# A helical minibinder against a glutaredoxin

The target is a glutaredoxin from the Terrabacteria group, and the binder is a 75-residue helical miniprotein. Every structure here is computed, and every verdict on binding comes from a prediction about the interface, with nothing measured.

Target sequence: MKIEIYTTENCPYCRKAKLIFDSLSVDYNEIDVENEEQRQCMKSRAKGNYTVPQIFIGEDYIGGYDELKKLKDRGKLSKMLIE

Starting design: NEEEEEEEIKRRIRRILRRLVDRFSPELAERLVRIVHRNKDDYRTMIAGVTAFLEAKGERDLAEEFRREVRRLLQ

Modelled complex:
């Protein structure tokens, strides 16, 4: 299962999202959107959203930090991370 | 080949664990996630870690259920 986070430098919410995965000992691939090709890829995958972070767990589009935190707070994130 | 067999075993162990995680509190489920991901490359150590965790938390029935499922898988 592959976890991808679209990020940029100096992004507090990107850092918060990474901390959630780090606290669970989960590896993730960070994709830097200062590369314009990657920003366009993010926009396409994120249904037109331009902001970071944008988070994907496997083939599921999660959203940004708020969506990830809601999954964690509701106890839904762990099951997604076992697959 | 051996690599394909090992990956199949890992995938089936993860499927078993996914069913078990629904029985845990969010806090315990997060601990399970850590054990799984820290041992992602060594399923025997992962199995031992999960079993030890379940026993340490007093989940004897779940630990035995997990051992049965893994035994069945490895036959």
């Amino acid at each position: 299962m592959k976890i991808e986070i679209y990020t940029t430098e100096n992004c507090p919410y990107c850092r918060k999202a990474k901390l959630i995965f780090d606290s669970l000992s989960v590896d993730y691939n960070e994709i830097d959107v200062e590369n314009e090709e990657q920003r366009q890829c993010m926009k396409s995958r994120a249904k037109g959203n331009y902001t970071v972070p944008q988070i994907f767990i496997g083939e599921d589009y999660i959203g940004g930090y708020d969506e990830l935190k809601k999954l964690k707070d509701r106890g839904k994130l762990s099951k997604m991370l076992i697959e | 080949n051996e690599e394909e067999e090992e990956e199949e075993i890992k995938r089936r162990i993860r499927r078993i664990l996914r069913r078990l995680v629904d029985r845990f509190s969010p806090e315990l489920a997060e601990r399970l996630v850590r054990i799984v991901h820290r041992n992602k490359d060594d399923y025997r150590t992962m199995i031992a870690g999960v079993t030890a965790f379940l026993e340490a938390k007093g989940e004897r029935d779940l630990a035995e259920e997990f051992r049965r499922e893994v035994r069945r898988l490895l036959q």

The starting design lays two helices against the target. On helix 1, the binder's R14, R18, V21 and D22 face the target's C-terminal end, around K79 and E83. On helix 2, the binder's V33 rests on the target's S78, L81 and I82, while its E30, R34, H37 and R38 run along the target's S23 to V26. In the following loop, the binder's K40 pairs with the target's D27.

Each mutant carries swaps in the binder and is compared with the current lead, which is initially the starting design.

## The face of helix 2

The first mutant is E30L/H37N. The binder's E30 lies against the target's L24 and forms a salt bridge with K72, while its H37 rests on the target's V26 and hydrogen-bonds to the backbone of L81. With these swaps, predicted affinity falls sharply. The new leucine touches the target's L24, K72 and S78, and the asparagine bonds to the backbone of L24 instead of L81. The binder's R34 and R38 also lose their hydrogen bonds to the target. Either swap could be responsible.

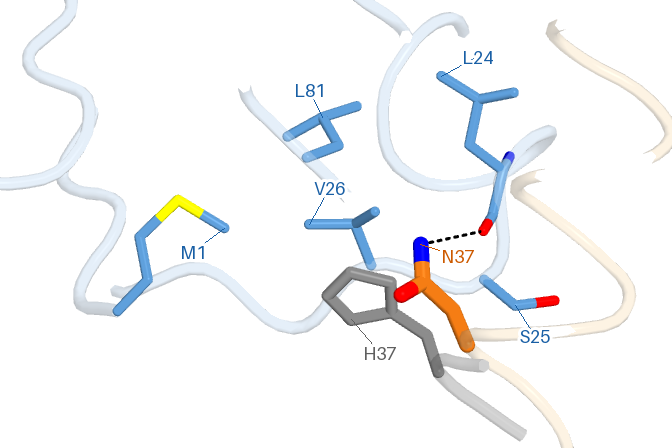
H37N near the target's L24, S25, V26 and L81, with the old side chain gray, the new one orange and target residues blue. Each close-up shows one of several predicted models, with close polar atoms joined by dashes; some don't hold up in repeat predictions, and the text doesn't count them.

A29G/H37N pairs the same histidine swap with a change at the binder's A29, which only grazes the target's S78. This binder is predicted to underperform the current lead by a wide margin. No reliable docked arrangement emerges. Glycine may loosen helix 2, although suspicion also falls on H37N, the swap shared with the previous mutant.

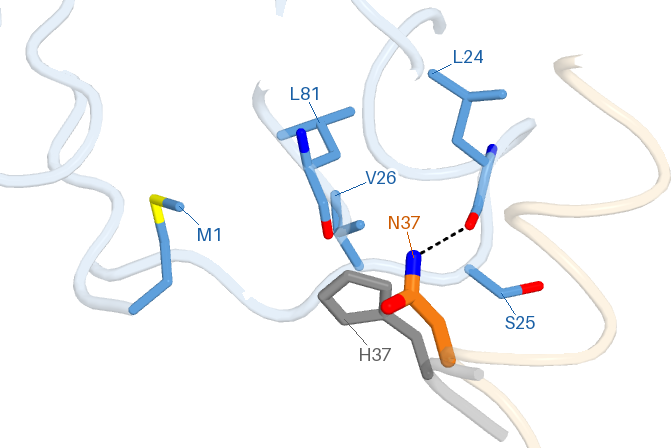
H37N beside the target's L24, S25, V26 and L81.

E30S/V33Y alters the glutamate that pairs with the target's K72 and the valine seated on the target's S78, L81 and I82. For this variant, the modelled strength of binding shrinks greatly. Its position on the target is uncertain. Tyrosine may be too large for the valine's seat, but the serine's share cannot be separated out.

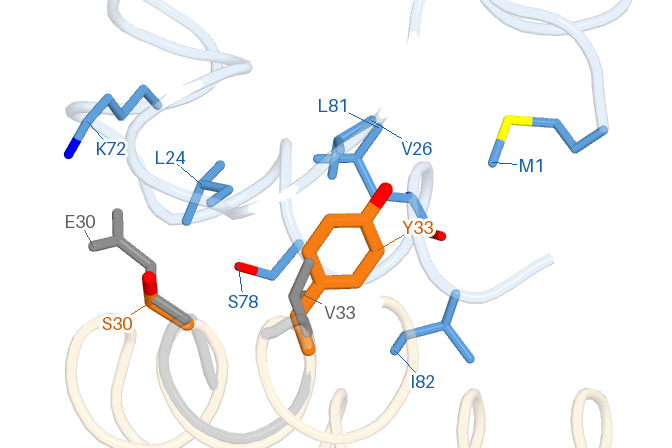
V33Y and E30S, laid onto the earlier design's pose, among the target's L24, K72, S78, L81 and I82.

## Around the target's K79, D27 and L81

In V21A/D22E, both original residues lie against the target's K79, and the binder's D22 forms a salt bridge with it. The predicted outcome is a much less stable complex. Both replacements barely reach the lysine, and the salt bridge disappears. Alanine offers less nonpolar surface, and glutamate's extra length may misplace its charge, so both could contribute.

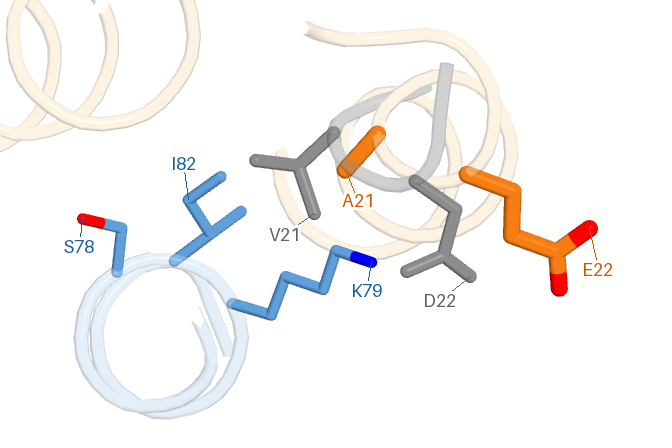
V21A and D22E facing the target's S78, K79 and I82.

K40R exchanges the loop lysine that pairs with the target's D27 for another positive residue. The prediction marks it as probably a worse binder. Arginine keeps the salt bridge, so the contacts do not explain the decline.

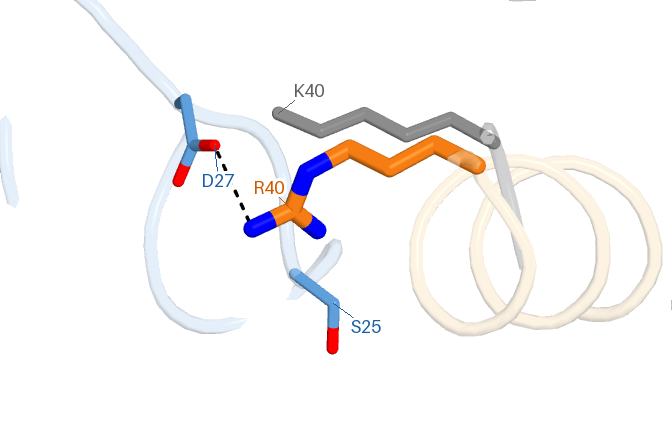
K40R near the target's S25 and D27.

A29V/L32F enlarges two binder residues that only brush the target, at S78 and I82 respectively. Computed affinity worsens markedly. The model finds no dependable placement for the binder. A lightly touching residue need not have room to grow, and either larger side chain may crowd the interface.

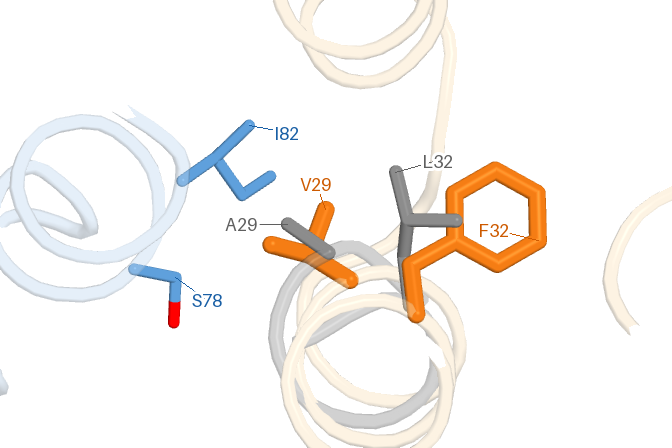
A29V and L32F next to the target's S78 and I82.

Next comes H37N alone, replacing the ring that rests on the target's V26 and bonds to the backbone of L81. With this swap, predicted affinity drops steeply. Asparagine again turns to the target's L24 backbone and S25, and the binder's V33 loses contact with the target's L81. This swap is thus enough to cause a large loss. Histidine probably has the reach and shape to tie the target's loop to its C-terminal helix, which the smaller amide lacks.

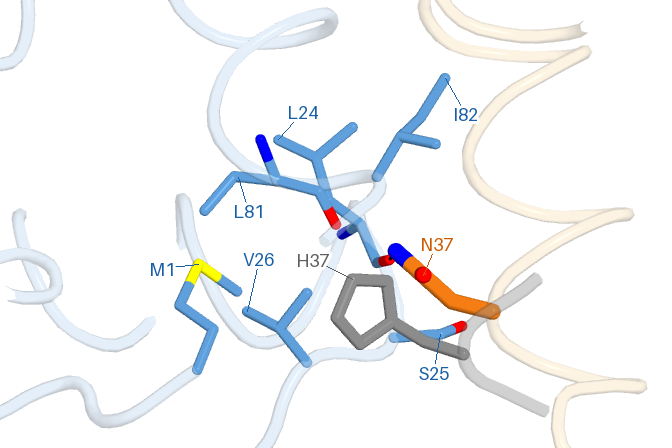
H37N among the target's L24, S25, V26, L81 and I82.

## Helix 1 and sites farther along the binder

L17F/R18F puts aromatic rings on helix 1. The binder's L17 skims the target's I82, while its R18 lies against the target's K79 and E83, forming a salt bridge with the latter. The mutant is expected to bind far less well than the current lead. The ring at 17 still hardly touches the target, and the ring at 18 keeps the packing without the salt bridge. This charged patch may be a poor setting for added nonpolar bulk.

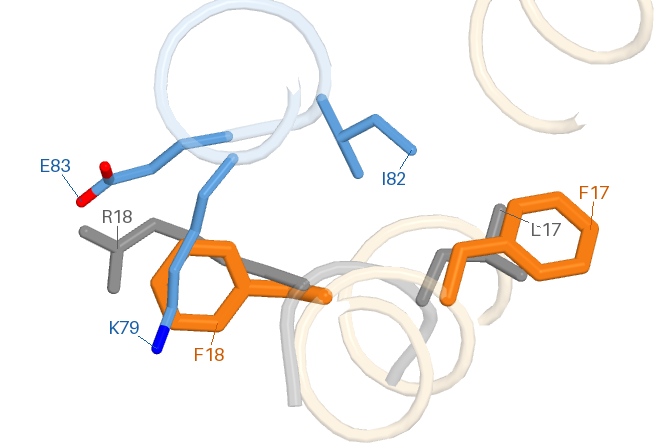
R18F and L17F opposite the target's K79, I82 and E83.

L17Y/D22Y replaces the same leucine beside the target's I82, along with the aspartate paired with the target's K79. The modelled strength of binding shrinks drastically. No trustworthy pose remains. Bulk at 17, the missing charge at 22, or both could be the cause.

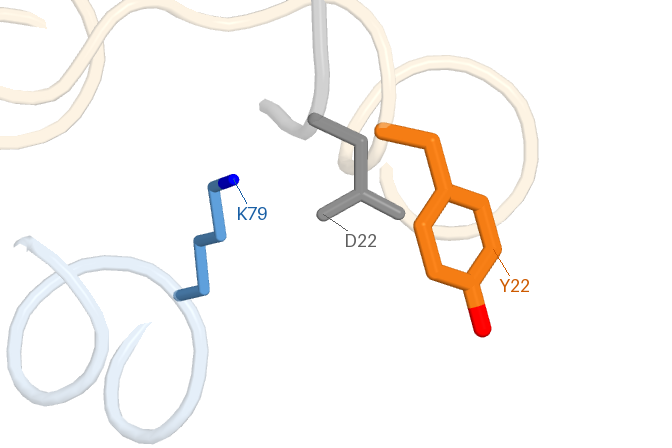
D22Y beside the target's K79.

T45A lies on helix 3, where the threonine has no persistent contact with the target. The swap leaves the predicted stability of the complex about unchanged, and the starting design stays the current lead. Alanine makes no steady contact either, as fits a position outside the interface.

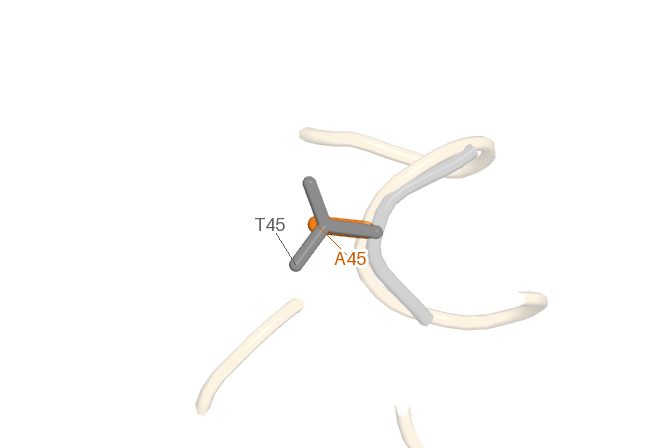
T45A, with no target residue close enough to be drawn.

D22W/R34I changes the binder's partner for the target's K79, together with an arginine that leans on the target's L24 and bonds to the backbone of S23. By prediction, this is probably a worse binder. Tryptophan scarcely meets the lysine, while isoleucine keeps the contact with the target's L24 but cannot make the hydrogen bond. Either lost polar interaction could account for the result.

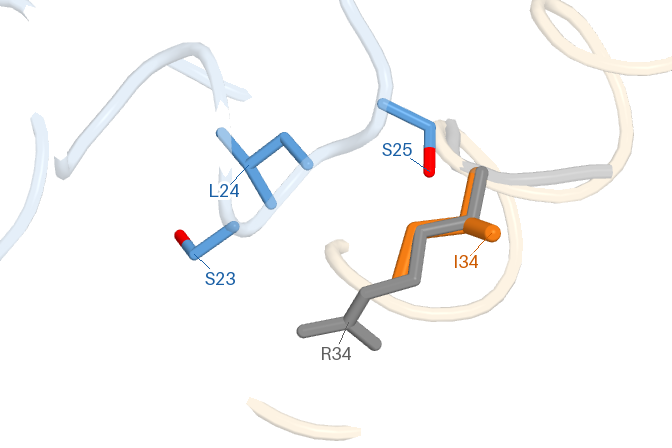
R34I against the target's S23, L24 and S25.

## Around the target's L24 and S78

V33M changes only the valine seated on the target's S78, L81 and I82. Computed affinity worsens severely. The binder no longer docks convincingly. Methionine is also nonpolar, so shape seems to matter: its longer chain may not fit where the compact valine does.

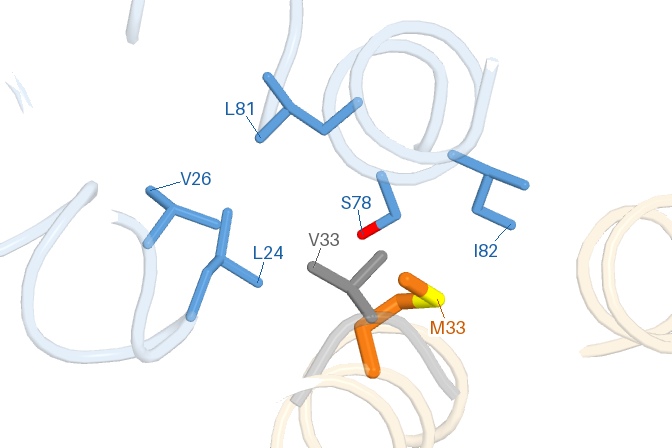
V33M among the target's L24, V26, S78, L81 and I82.

E30L alone gives up the glutamate that lies on the target's L24 and pairs with K72. With this swap, predicted affinity rises, and the mutant becomes the current lead. Leucine packs against both target residues, a backbone hydrogen bond links it to the target's S78, and the binder's R18 gains a bond to the target's K79 backbone. Covering the target's leucine and the nonpolar stem of its lysine is probably worth more than an exposed salt bridge. In the first mutant, H37N evidently masked this benefit.

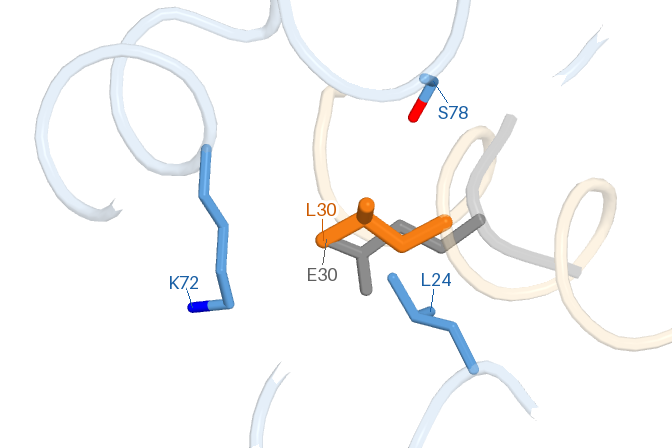
E30L against the target's L24, K72 and S78.

V33S, made on this new background, puts a small polar residue in place of the valine on the target's S78, L81 and I82. The mutant is predicted to fall far short of the current lead. Its pose cannot be established. Serine probably leaves the nonpolar seat underfilled, and together with V33M this suggests a narrow tolerance for size and shape.

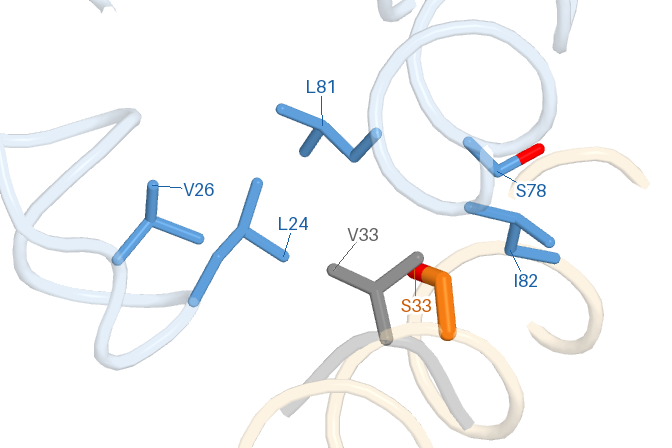
V33S facing the target's L24, V26, S78, L81 and I82.

D22K/A29Y reverses the charge paired with the target's K79 and enlarges the alanine beside the target's S78. For this variant, the expected strength of binding shrinks greatly. The model again settles on no clear arrangement. Repulsion between lysines and crowding by tyrosine are both plausible.

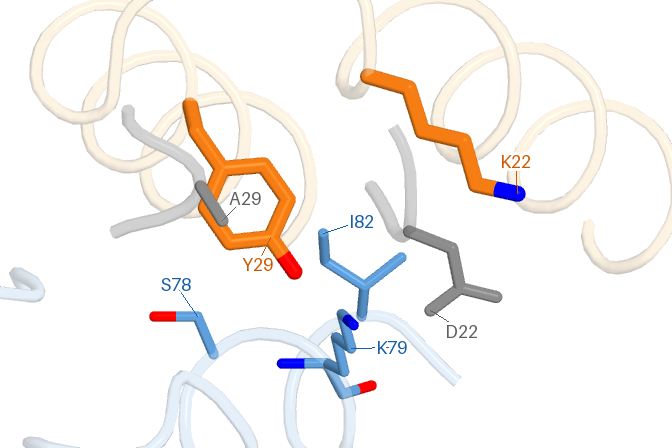
A29Y and D22K near the target's S78, K79 and I82.

## The polar rim

R18E reverses the charge of an arginine that, in the current lead, lies on the target's K79 and I82 and bonds to the K79 backbone. The swap is predicted to destabilize the complex. Glutamate only grazes those residues and forms no salt bridge with the lysine. Arginine's reach and hydrogen bonding probably outweigh any repulsion from that lysine, and the target's nearby E83 may also disfavor an acid.

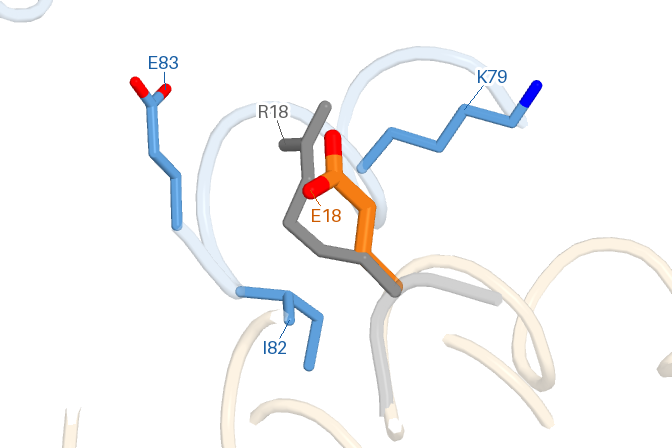
R18E opposite the target's K79, I82 and E83.

R38E/F53L changes an arginine resting on the target's S25 and a helix 3 phenylalanine with no steady target contact. The prediction is that this is probably a better binder, and it becomes the current lead. Glutamate keeps the packing and adds a hydrogen bond to the target's S25, while leucine stays clear of the target. The binder's L32 now packs on the target's I82 and its V33 on the target's L24, though its P26 leaves the target's G75. The new bond may help, but F53L could act through the binder's fold, so neither swap earns the credit alone.

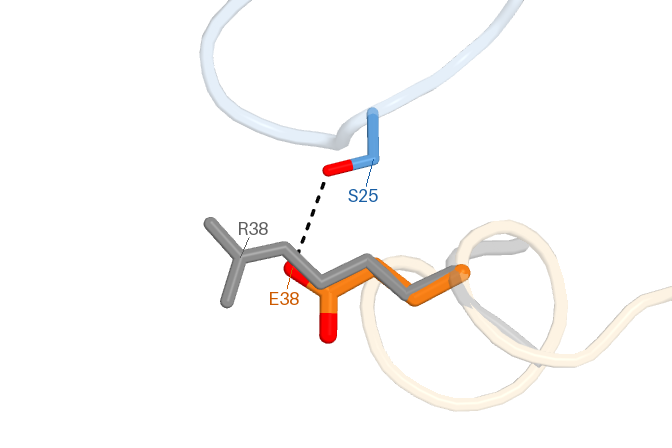
R38E beside the target's S25.

H37N/K40R replaces the histidine, now touching the target's S25, V26 and L81 backbone, and the lysine paired with the target's D27. Computed affinity worsens sharply. Arginine retains the salt bridge, asparagine again shifts to the target's L24 backbone, and the binder's L32 and E38 lose packing contacts. Each swap was unfavorable alone, and the improved background does not rescue the pair.

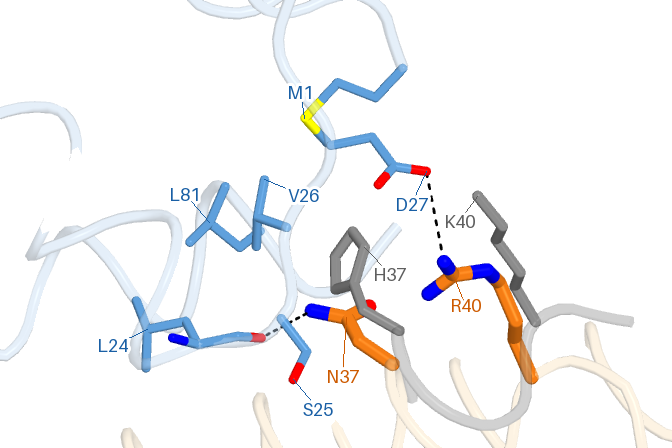
H37N and K40R along the target's L24, S25, V26, D27 and L81.

## What the target asks of a binder

The best design overall carries E30L/R38E/F53L. It has a confidently modelled interface and is predicted to bind better than the starting design.

Final design: NEEEEEEEIKRRIRRILRRLVDRFSPELALRLVRIVHENKDDYRTMIAGVTALLEAKGERDLAEEFRREVRRLLQ

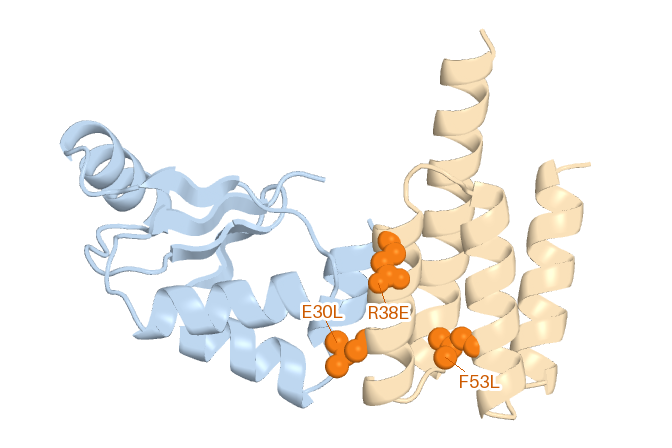
The final complex, with the target pale blue, the binder pale orange and the side chains that differ from the start as orange spheres.

The predictions favor a closely fitted center on binder helix 2. Position 33 needs a compact nonpolar side chain, valine, against the target's L24, S78, L81 and I82. Position 37 is best left as histidine, spanning the target's V26 and L81 backbone, and position 30 prefers leucine over the target's L24 and K72.

Around that center, the predictions favor the binder's R18 along the target's C-terminal end and its K40 opposite the target's D27. Less directly, since they changed only in paired swaps, they support keeping the binder's V21 and D22 at the target's K79 and its R34 at the target's L24. They also support glutamate at 38 facing the target's S25, together with leucine at 53.

The swaps to avoid are a longer or a small polar residue at binder position 33, asparagine at 37, glutamate at 18 and arginine at 40. Added bulk at 17, 22, 29 or 32 appears only in mutants with weaker predicted binding, though always alongside another swap.